The target was the crossover junction endodeoxyribonuclease RuvC from Chelativorans sp., an enzyme that resolves Holliday junctions in DNA. The site comprised a largely hydrophobic helical surface and an adjoining loop with exposed polar groups.

Target sequence: MTGTIRIIGIDPGLRRTGWAVIETVGNSLRFIGAGTVRSNDKADLASRLCQLHDGLAEILHLHMPQEAAVEATFVNKDAVATLKLGQARGIAMLVPARAGLRVAEYAPNAVKKAVIGVGHGEKRQIHMMVKVLMPKALFDGDDAADAIAVAICHAHHRQSPAWRLALEAQP

Starting minibinder sequence: DEYLVQLLFSMRELGASREQIVRLLMNNFGYDEATARRYVALADRIKDPKDREVYRSIARRVLALQQ

Folding the sequences together gives this model.
């Protein structure tokens, strides 16, 4: 019962990275904020990675989450798109890890199962359930809604024995 | 919104009242009462529902939250 746990969920993308911060108290969820961190697609890669880094770092500073969750989104038809996603996902994991947060990763089907009860479904079906779960969530676009879904997924999975054992192992 | 009407159909199939659905649409989706009642009417008229496994799963979870 004890403490409130604040979670940041991150949906990586080089041009746009979705973020959402929610709180858990037992089985209850509370919405804190959501949005998109953008990079300038006309800038060189190093600059774009810095932009994602700085934007996510600012969000961590503003909301002070305690745990982070990142979606392991996978693109396998286009090598360039796969590399860009990997680069963005690297930043999405690095920033919270450098801030001292434990970082969990979730496959897309795990996120879907946590939100809608089955591991498949269209994005619109998932976002519809997000609106039900988070009535106060004002999100303008798919990136924020996807990030909320990732945060919800972690809120459910963080109660697992594996997650609790990992927390106890930290110094 | 065709996705929303499918969800409402599944909620009705699982026993949700029309008034429960109107409240959900107003509170969670921001519709006014007239629009919400229009969606309920559309859901009651569905004859060939789609993606039933998915929408029934969502509807069960939505109804569980309302208890």

The binder had 67 residues, and all higher residue numbers below belong to the target. Initially, binder helices 1, 2 and 4 surrounded target Gln125, Met128, Met129 and Val132, and helix 4 also hydrogen-bonded to the backbone from Ala114 to Ile116. Each step mutated the parent, meaning the best design up to that point. All structures and effects on binding were computed, and none was measured experimentally.

## Step 1

F29M, E53T, V54S and Y55L were introduced together. Phe29 had contacted Met128, Lys131 and Val132, Glu53 had engaged Val118 and His120, and Val54 and Tyr55 had met Gln125. The variant was a poorer predicted binder. Its pose shifted, Met29 no longer reached Lys131, and the other new residues made little contact. These losses probably loosened the interface, although no single mutation could be blamed.

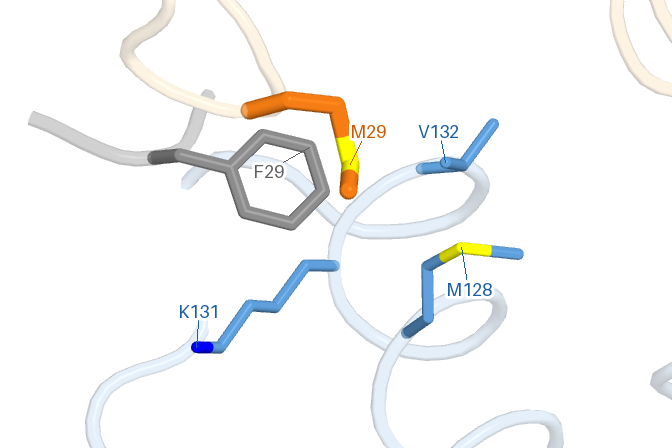
F29M is shown with the old side chain in gray, the new one in orange, and target Met128, Lys131 and Val132 in blue. In every panel, a dashed line is a polar contact in that particular model; the text counts only contacts that most of the models share.

## Step 2

R56L and I58M altered helix 4, where Arg56 had no persistent target contact and Ile58 lay against Ile116, Gln125 and Met129. The pair was predicted to be beneficial and was carried forward. Met58 kept the same partners, while Tyr3 gained contact with Met128 and Tyr55 lost it. Flexible methionine may have fitted this surface better than branched isoleucine, but its effect was not separated from that of R56L.

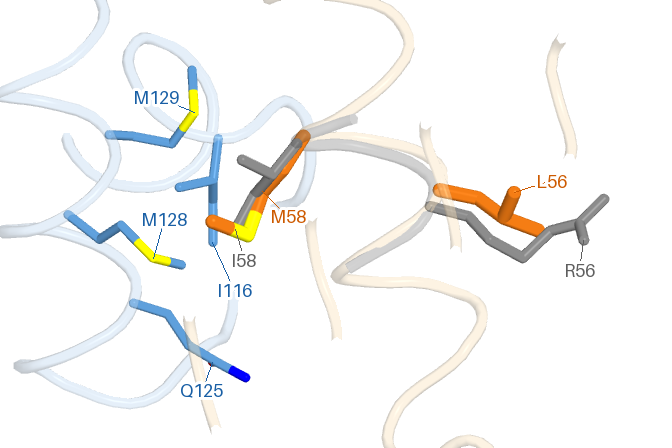
I58M and R56L are shown with target Ile116, Gln125, Met128 and Met129.

## Step 3

D32S replaced a loop residue that made no lasting contact with the target. It was predicted to be neutral, and the parent was retained. Ser32 also stayed off the interface, consistent with the unchanged outcome.

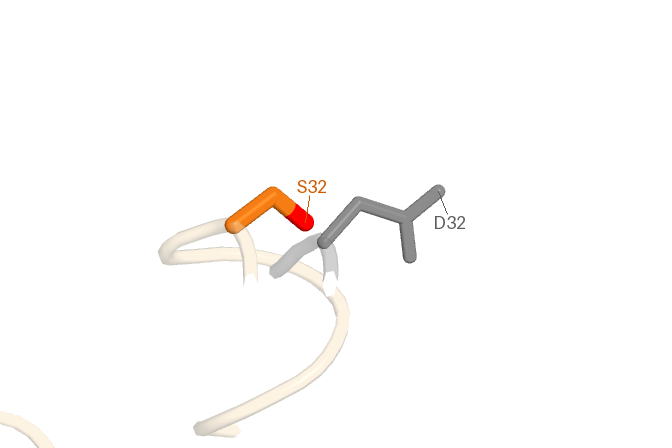
D32S is shown, with no target residue near enough to draw.

## Step 4

This step combined F9Y, L24F, Y55Q and M58L. Phe9 had been outside the interface, Leu24 had grazed Val132, Tyr55 had hydrogen-bonded to Gln125, and Met58 had touched Ile116, Gln125 and Met129. The result was a much poorer predicted binder. Phe24 rested on Val132 and Gln55 kept the hydrogen bond, but neither Gln55 nor Leu58 packed against Gln125, and Phe29 lost Met128 and Lys131. Disturbed central packing was a plausible cause.

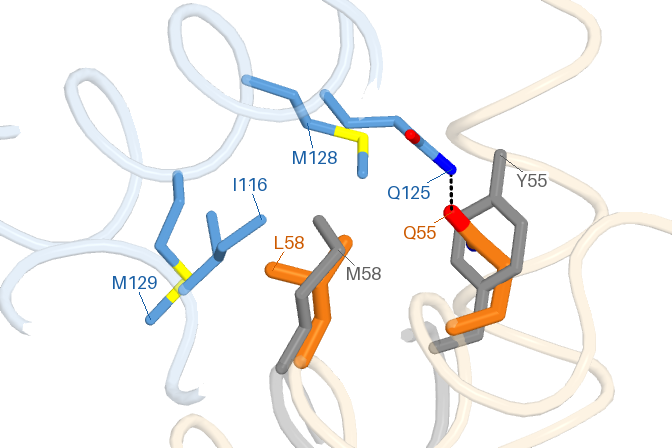
M58L and Y55Q are shown with target Ile116, Gln125, Met128 and Met129.

## Step 5

L7F and S10A were made in helix 1, where Leu7 touched Met128 and Ser10 had no target partner. Together they were predicted to be neutral and were not kept. Phe7 reached both Met128 and Val132, a gain perhaps offset by Tyr3 leaving Met128 and Leu65 leaving Leu133.

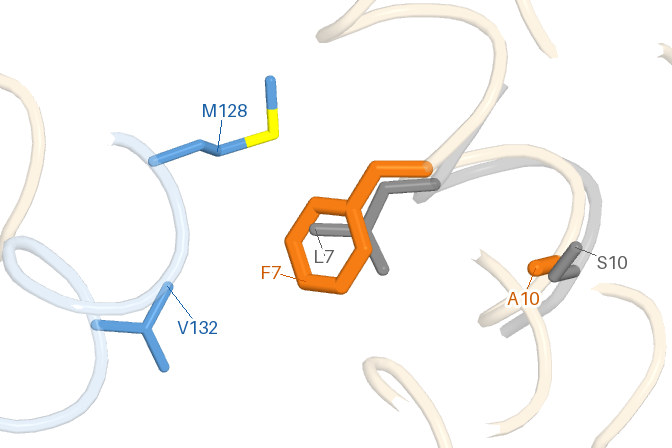
L7F and S10A are shown with target Met128 and Val132.

## Step 6

L7Y placed tyrosine at the same position beside Met128. The mutation was predicted to be deleterious. Tyr7 contacted Met128 and Val132, while Glu53 lost its hydrogen bond to His120. The polar hydroxyl may have been poorly accommodated against this nonpolar patch.

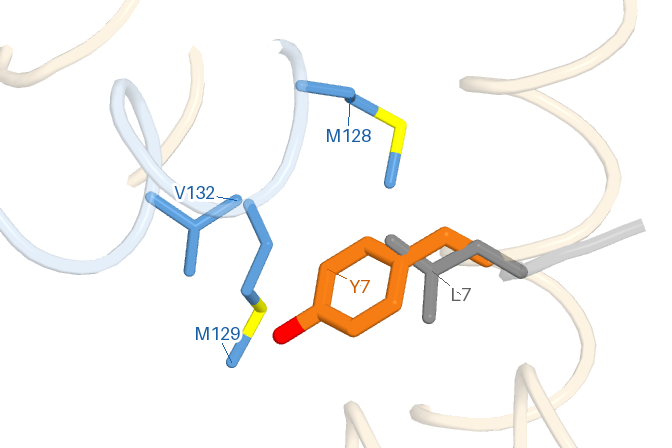
L7Y is shown with target Met128, Met129 and Val132.

## Step 7

L7F alone replaced the leucine that touched Met128. This gave an equivalent predicted binder, so the parent stood. Phe7 had the same partners as Tyr7, suggesting that the hydroxyl, rather than the ring, accounted for the penalty in step 6.

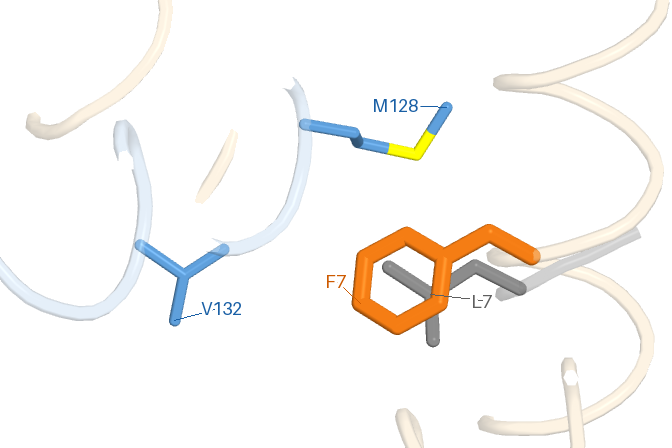
L7F is shown with target Met128 and Val132.

## Step 8

D51L replaced a loop aspartate that hydrogen-bonded to Gln125 and lay near the similarly charged Glu122. It was predicted to be strongly deleterious. Leu51 found no stable partner, and the hydrogen bond from Tyr55 to Gln125 also disappeared. Polar anchoring to Gln125 apparently outweighed any relief of charge repulsion.

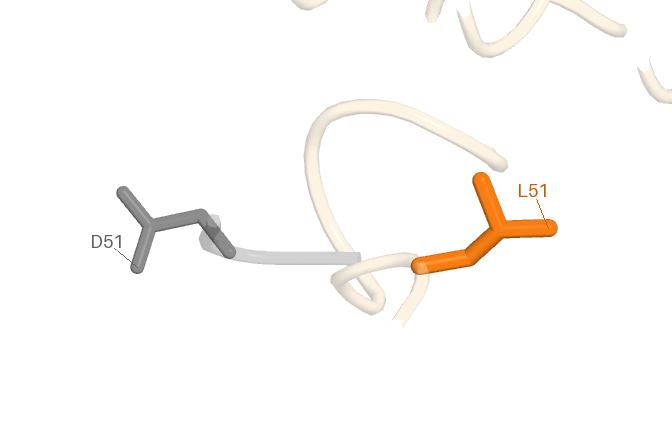
D51L is shown with the old binder overlaid on the new pose and no target residue within drawing range.

## Step 9

Y3D, L7F, L8A and D51N were applied jointly. Tyr3 had contacted Glu122, Arg124, Gln125 and Met128, Leu7 had touched Met128, and Asp51 had bonded to Gln125, whereas Leu8 had no partner. The combination yielded a poorer predicted binder. Asp3 formed a salt bridge with Arg124 and Phe7 stayed on Met128, but Asn51 only brushed Gln125. The new ion pair probably could not replace the tyrosine packing and the lost hydrogen bonds.

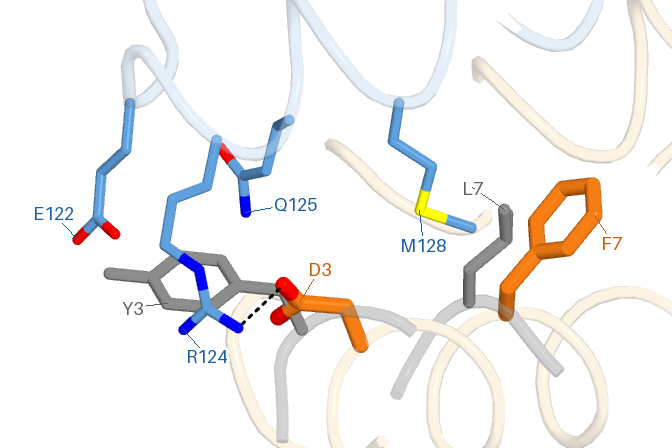
Y3D and L7F are shown with target Glu122, Arg124, Gln125 and Met128.

## Step 10

The mutations were F29E, E53T, R61L and V62F. Phe29 and Val62 had flanked Val132, Glu53 had bonded to His120, and Arg61 had bonded to the backbone of Ala114 and Val115. The set was predicted to be strongly deleterious. The binder could not be placed reliably, so its contacts offered no explanation. A charge on the hydrophobic patch, lost hydrogen bonds and crowding were all possible causes.

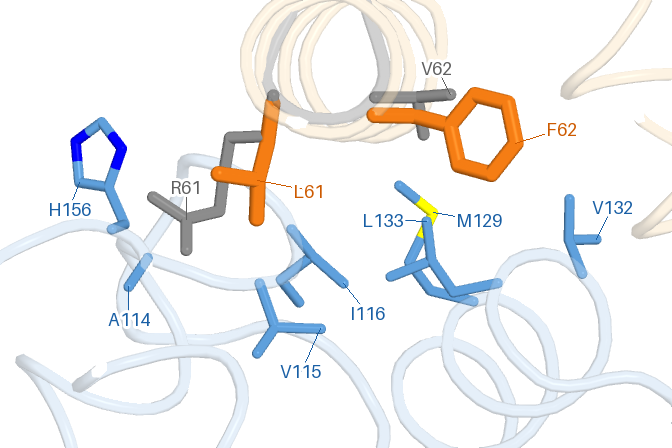
R61L and V62F are shown with the old binder overlaid on the new pose, near target Ala114, Val115, Ile116, Met129 and Val132.

## Step 11

D51H, S57H and M58I replaced, respectively, a hydrogen-bond partner of Gln125, a partner of the Ile116 backbone, and the methionine lying against Ile116, Gln125 and Met129. A much poorer predicted binder resulted, with a pose too uncertain to interpret. Given step 8, removal of Asp51 probably contributed.

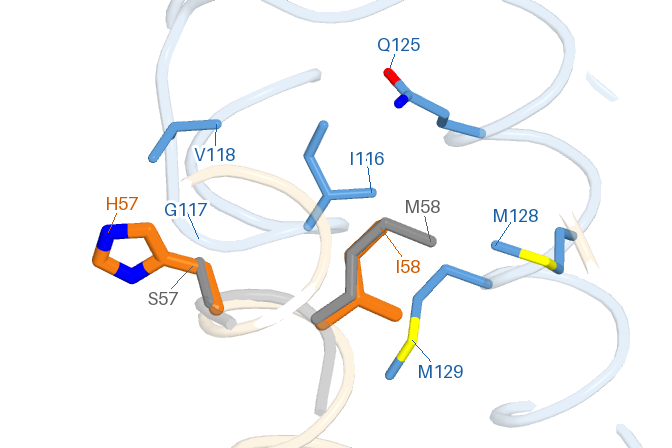
M58I and S57H are shown with target residues including Ile116, Gln125 and Met129.

## Step 12

S10A, I21R, Y55N and V62A came next. Ser10 and Ile21 had lacked regular target contacts, Tyr55 had packed against and bonded to Gln125, and Val62 had touched Met129 and Val132. The variant was a better predicted binder and became the parent. Asn55 and Ala62 made only marginal contact, but Leu24 and Asn28 settled against Val132, and Asn28 bonded to the Lys131 backbone. Smaller side chains on helix 4 may have let helix 2 approach more closely, although no mutation was tested alone.

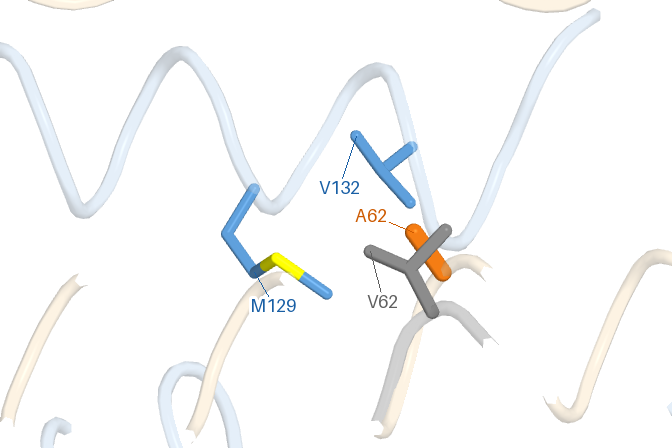
V62A is shown with target Met129 and Val132.

## Step 13

L8A was paired with N28A. Leu8 had been off the interface, whereas Asn28 had bonded to the Lys131 and Val132 backbone and touched Pro135. The predicted effect was neutral, and neither mutation was kept. Ala28 retained only contact with Val132, while Val54 gained His120 and Gln125. The Asn28 hydrogen bonds therefore seemed either dispensable or compensated.

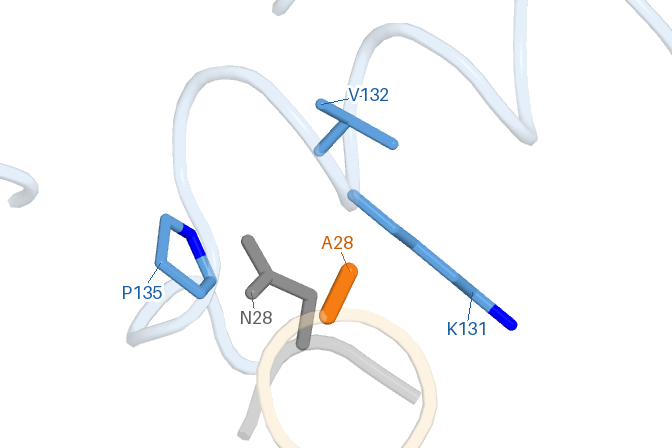
N28A is shown with target Lys131, Val132 and Pro135.

## Step 14

L7F, D32S and L42E were combined. Of the original residues, only Leu7 had consistently touched the target, at Met128. The set was predicted to be slightly beneficial and was adopted. Phe7 again added Val132, while Ser32 and Glu42 remained outside the interface. Because L7F and D32S had each been neutral in an earlier parent, L42E or the changed background may have mattered, but the contacts did not resolve this.

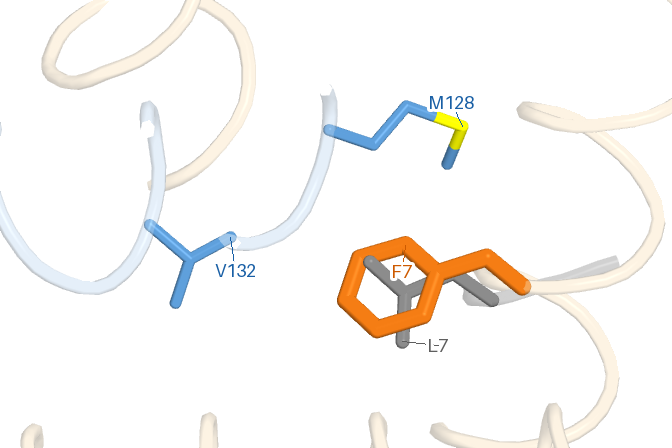
L7F is shown beside target Met128 and Val132.

## Step 15

L8A alone shortened a helix 1 residue with no stable target partner. It produced a slightly better predicted binder, which became the parent. Ala8 likewise had no partner. Elsewhere, Val54 gained Gln125 and Ala62 gained Val132, while Phe7 lost Val132 and Met58 lost Ile116. These mixed changes did not clearly explain the gain, which was presumably indirect.

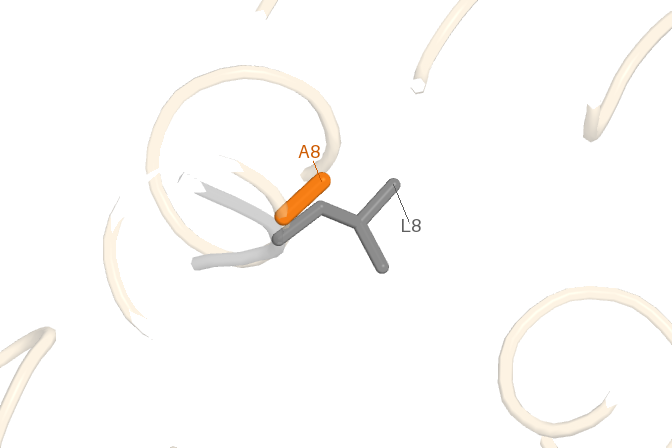
L8A is shown, with no target residue close enough to include.

## Step 16

L4H replaced a helix 1 leucine that rested on Met128. It was predicted to be neutral and was not retained. His4 preserved that contact, suggesting that this position tolerated a more polar side chain.

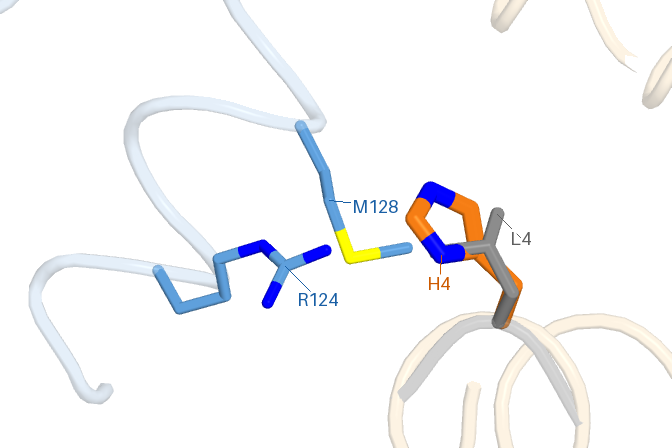
L4H is shown with target Arg124 and Met128.

## Step 17

Y3T, L4F, D51L and L65F were introduced together. Tyr3 had contacted Glu122, Arg124, Gln125 and Met128, Leu4 had touched Met128, Asp51 had bonded to Gln125, and Leu65 had covered Val132 and Leu133. The combination was predicted to be strongly deleterious. Both phenylalanines kept the earlier contacts, and Phe65 added Pro135. However, Thr3 lost Glu122 and Gln125, Leu51 disengaged, and the salt bridge from Asp1 to Arg124 broke. D51L, damaging by itself in step 8, was a likely contributor.

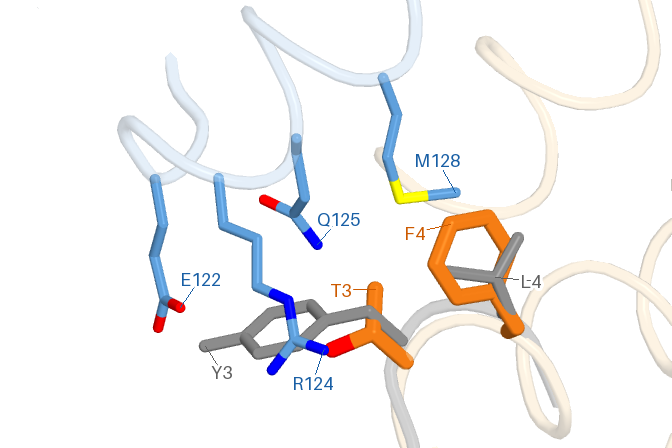
Y3T and L4F are shown with target Glu122, Arg124, Gln125 and Met128.

## Final design and site preferences

The best design arose in step 15 and was a much better predicted binder than the starting sequence, with a confidently modelled interface. It carried L7F, L8A, S10A, I21R, D32S, L42E, Y55N, R56L, I58M and V62A.

Final sequence: DEYLVQFAFAMRELGASREQRVRLLMNNFGYSEATARRYVAEADRIKDPKDREVNLSMARRALALQQ

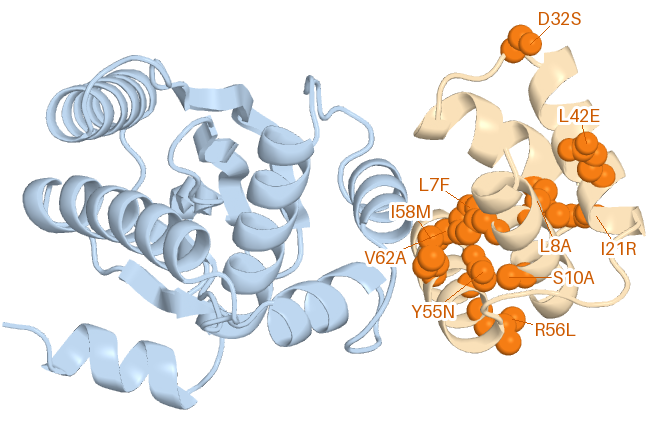
The final complex is shown with the target in pale blue, the binder in pale orange, and side chains that differ from the start as orange spheres.

The predictions favored nonpolar coverage of target Met128, Met129, Val132 and Leu133, supplied by binder Phe29, Met58, Leu65 and leucine or phenylalanine at position 7. Greater bulk was not consistently rewarded, since the smaller Asn55 and Ala62 belonged to a beneficial combination.

Around this center, the favored designs retained polar anchors. The clearest case was Asp51, which hydrogen-bonded to Gln125. Tyr3 at Glu122, Glu53 at His120, and the hydrogen-bond donors Ser57 and Arg61 along the backbone from Ala114 to Ile116 were also preserved, although they, like Phe29 and Met58, were varied only in combinations. The predictions disfavored leucine at position 51 and tyrosine at position 7 and, less conclusively, a charge at position 29 or loss of the aromatic ring at position 3.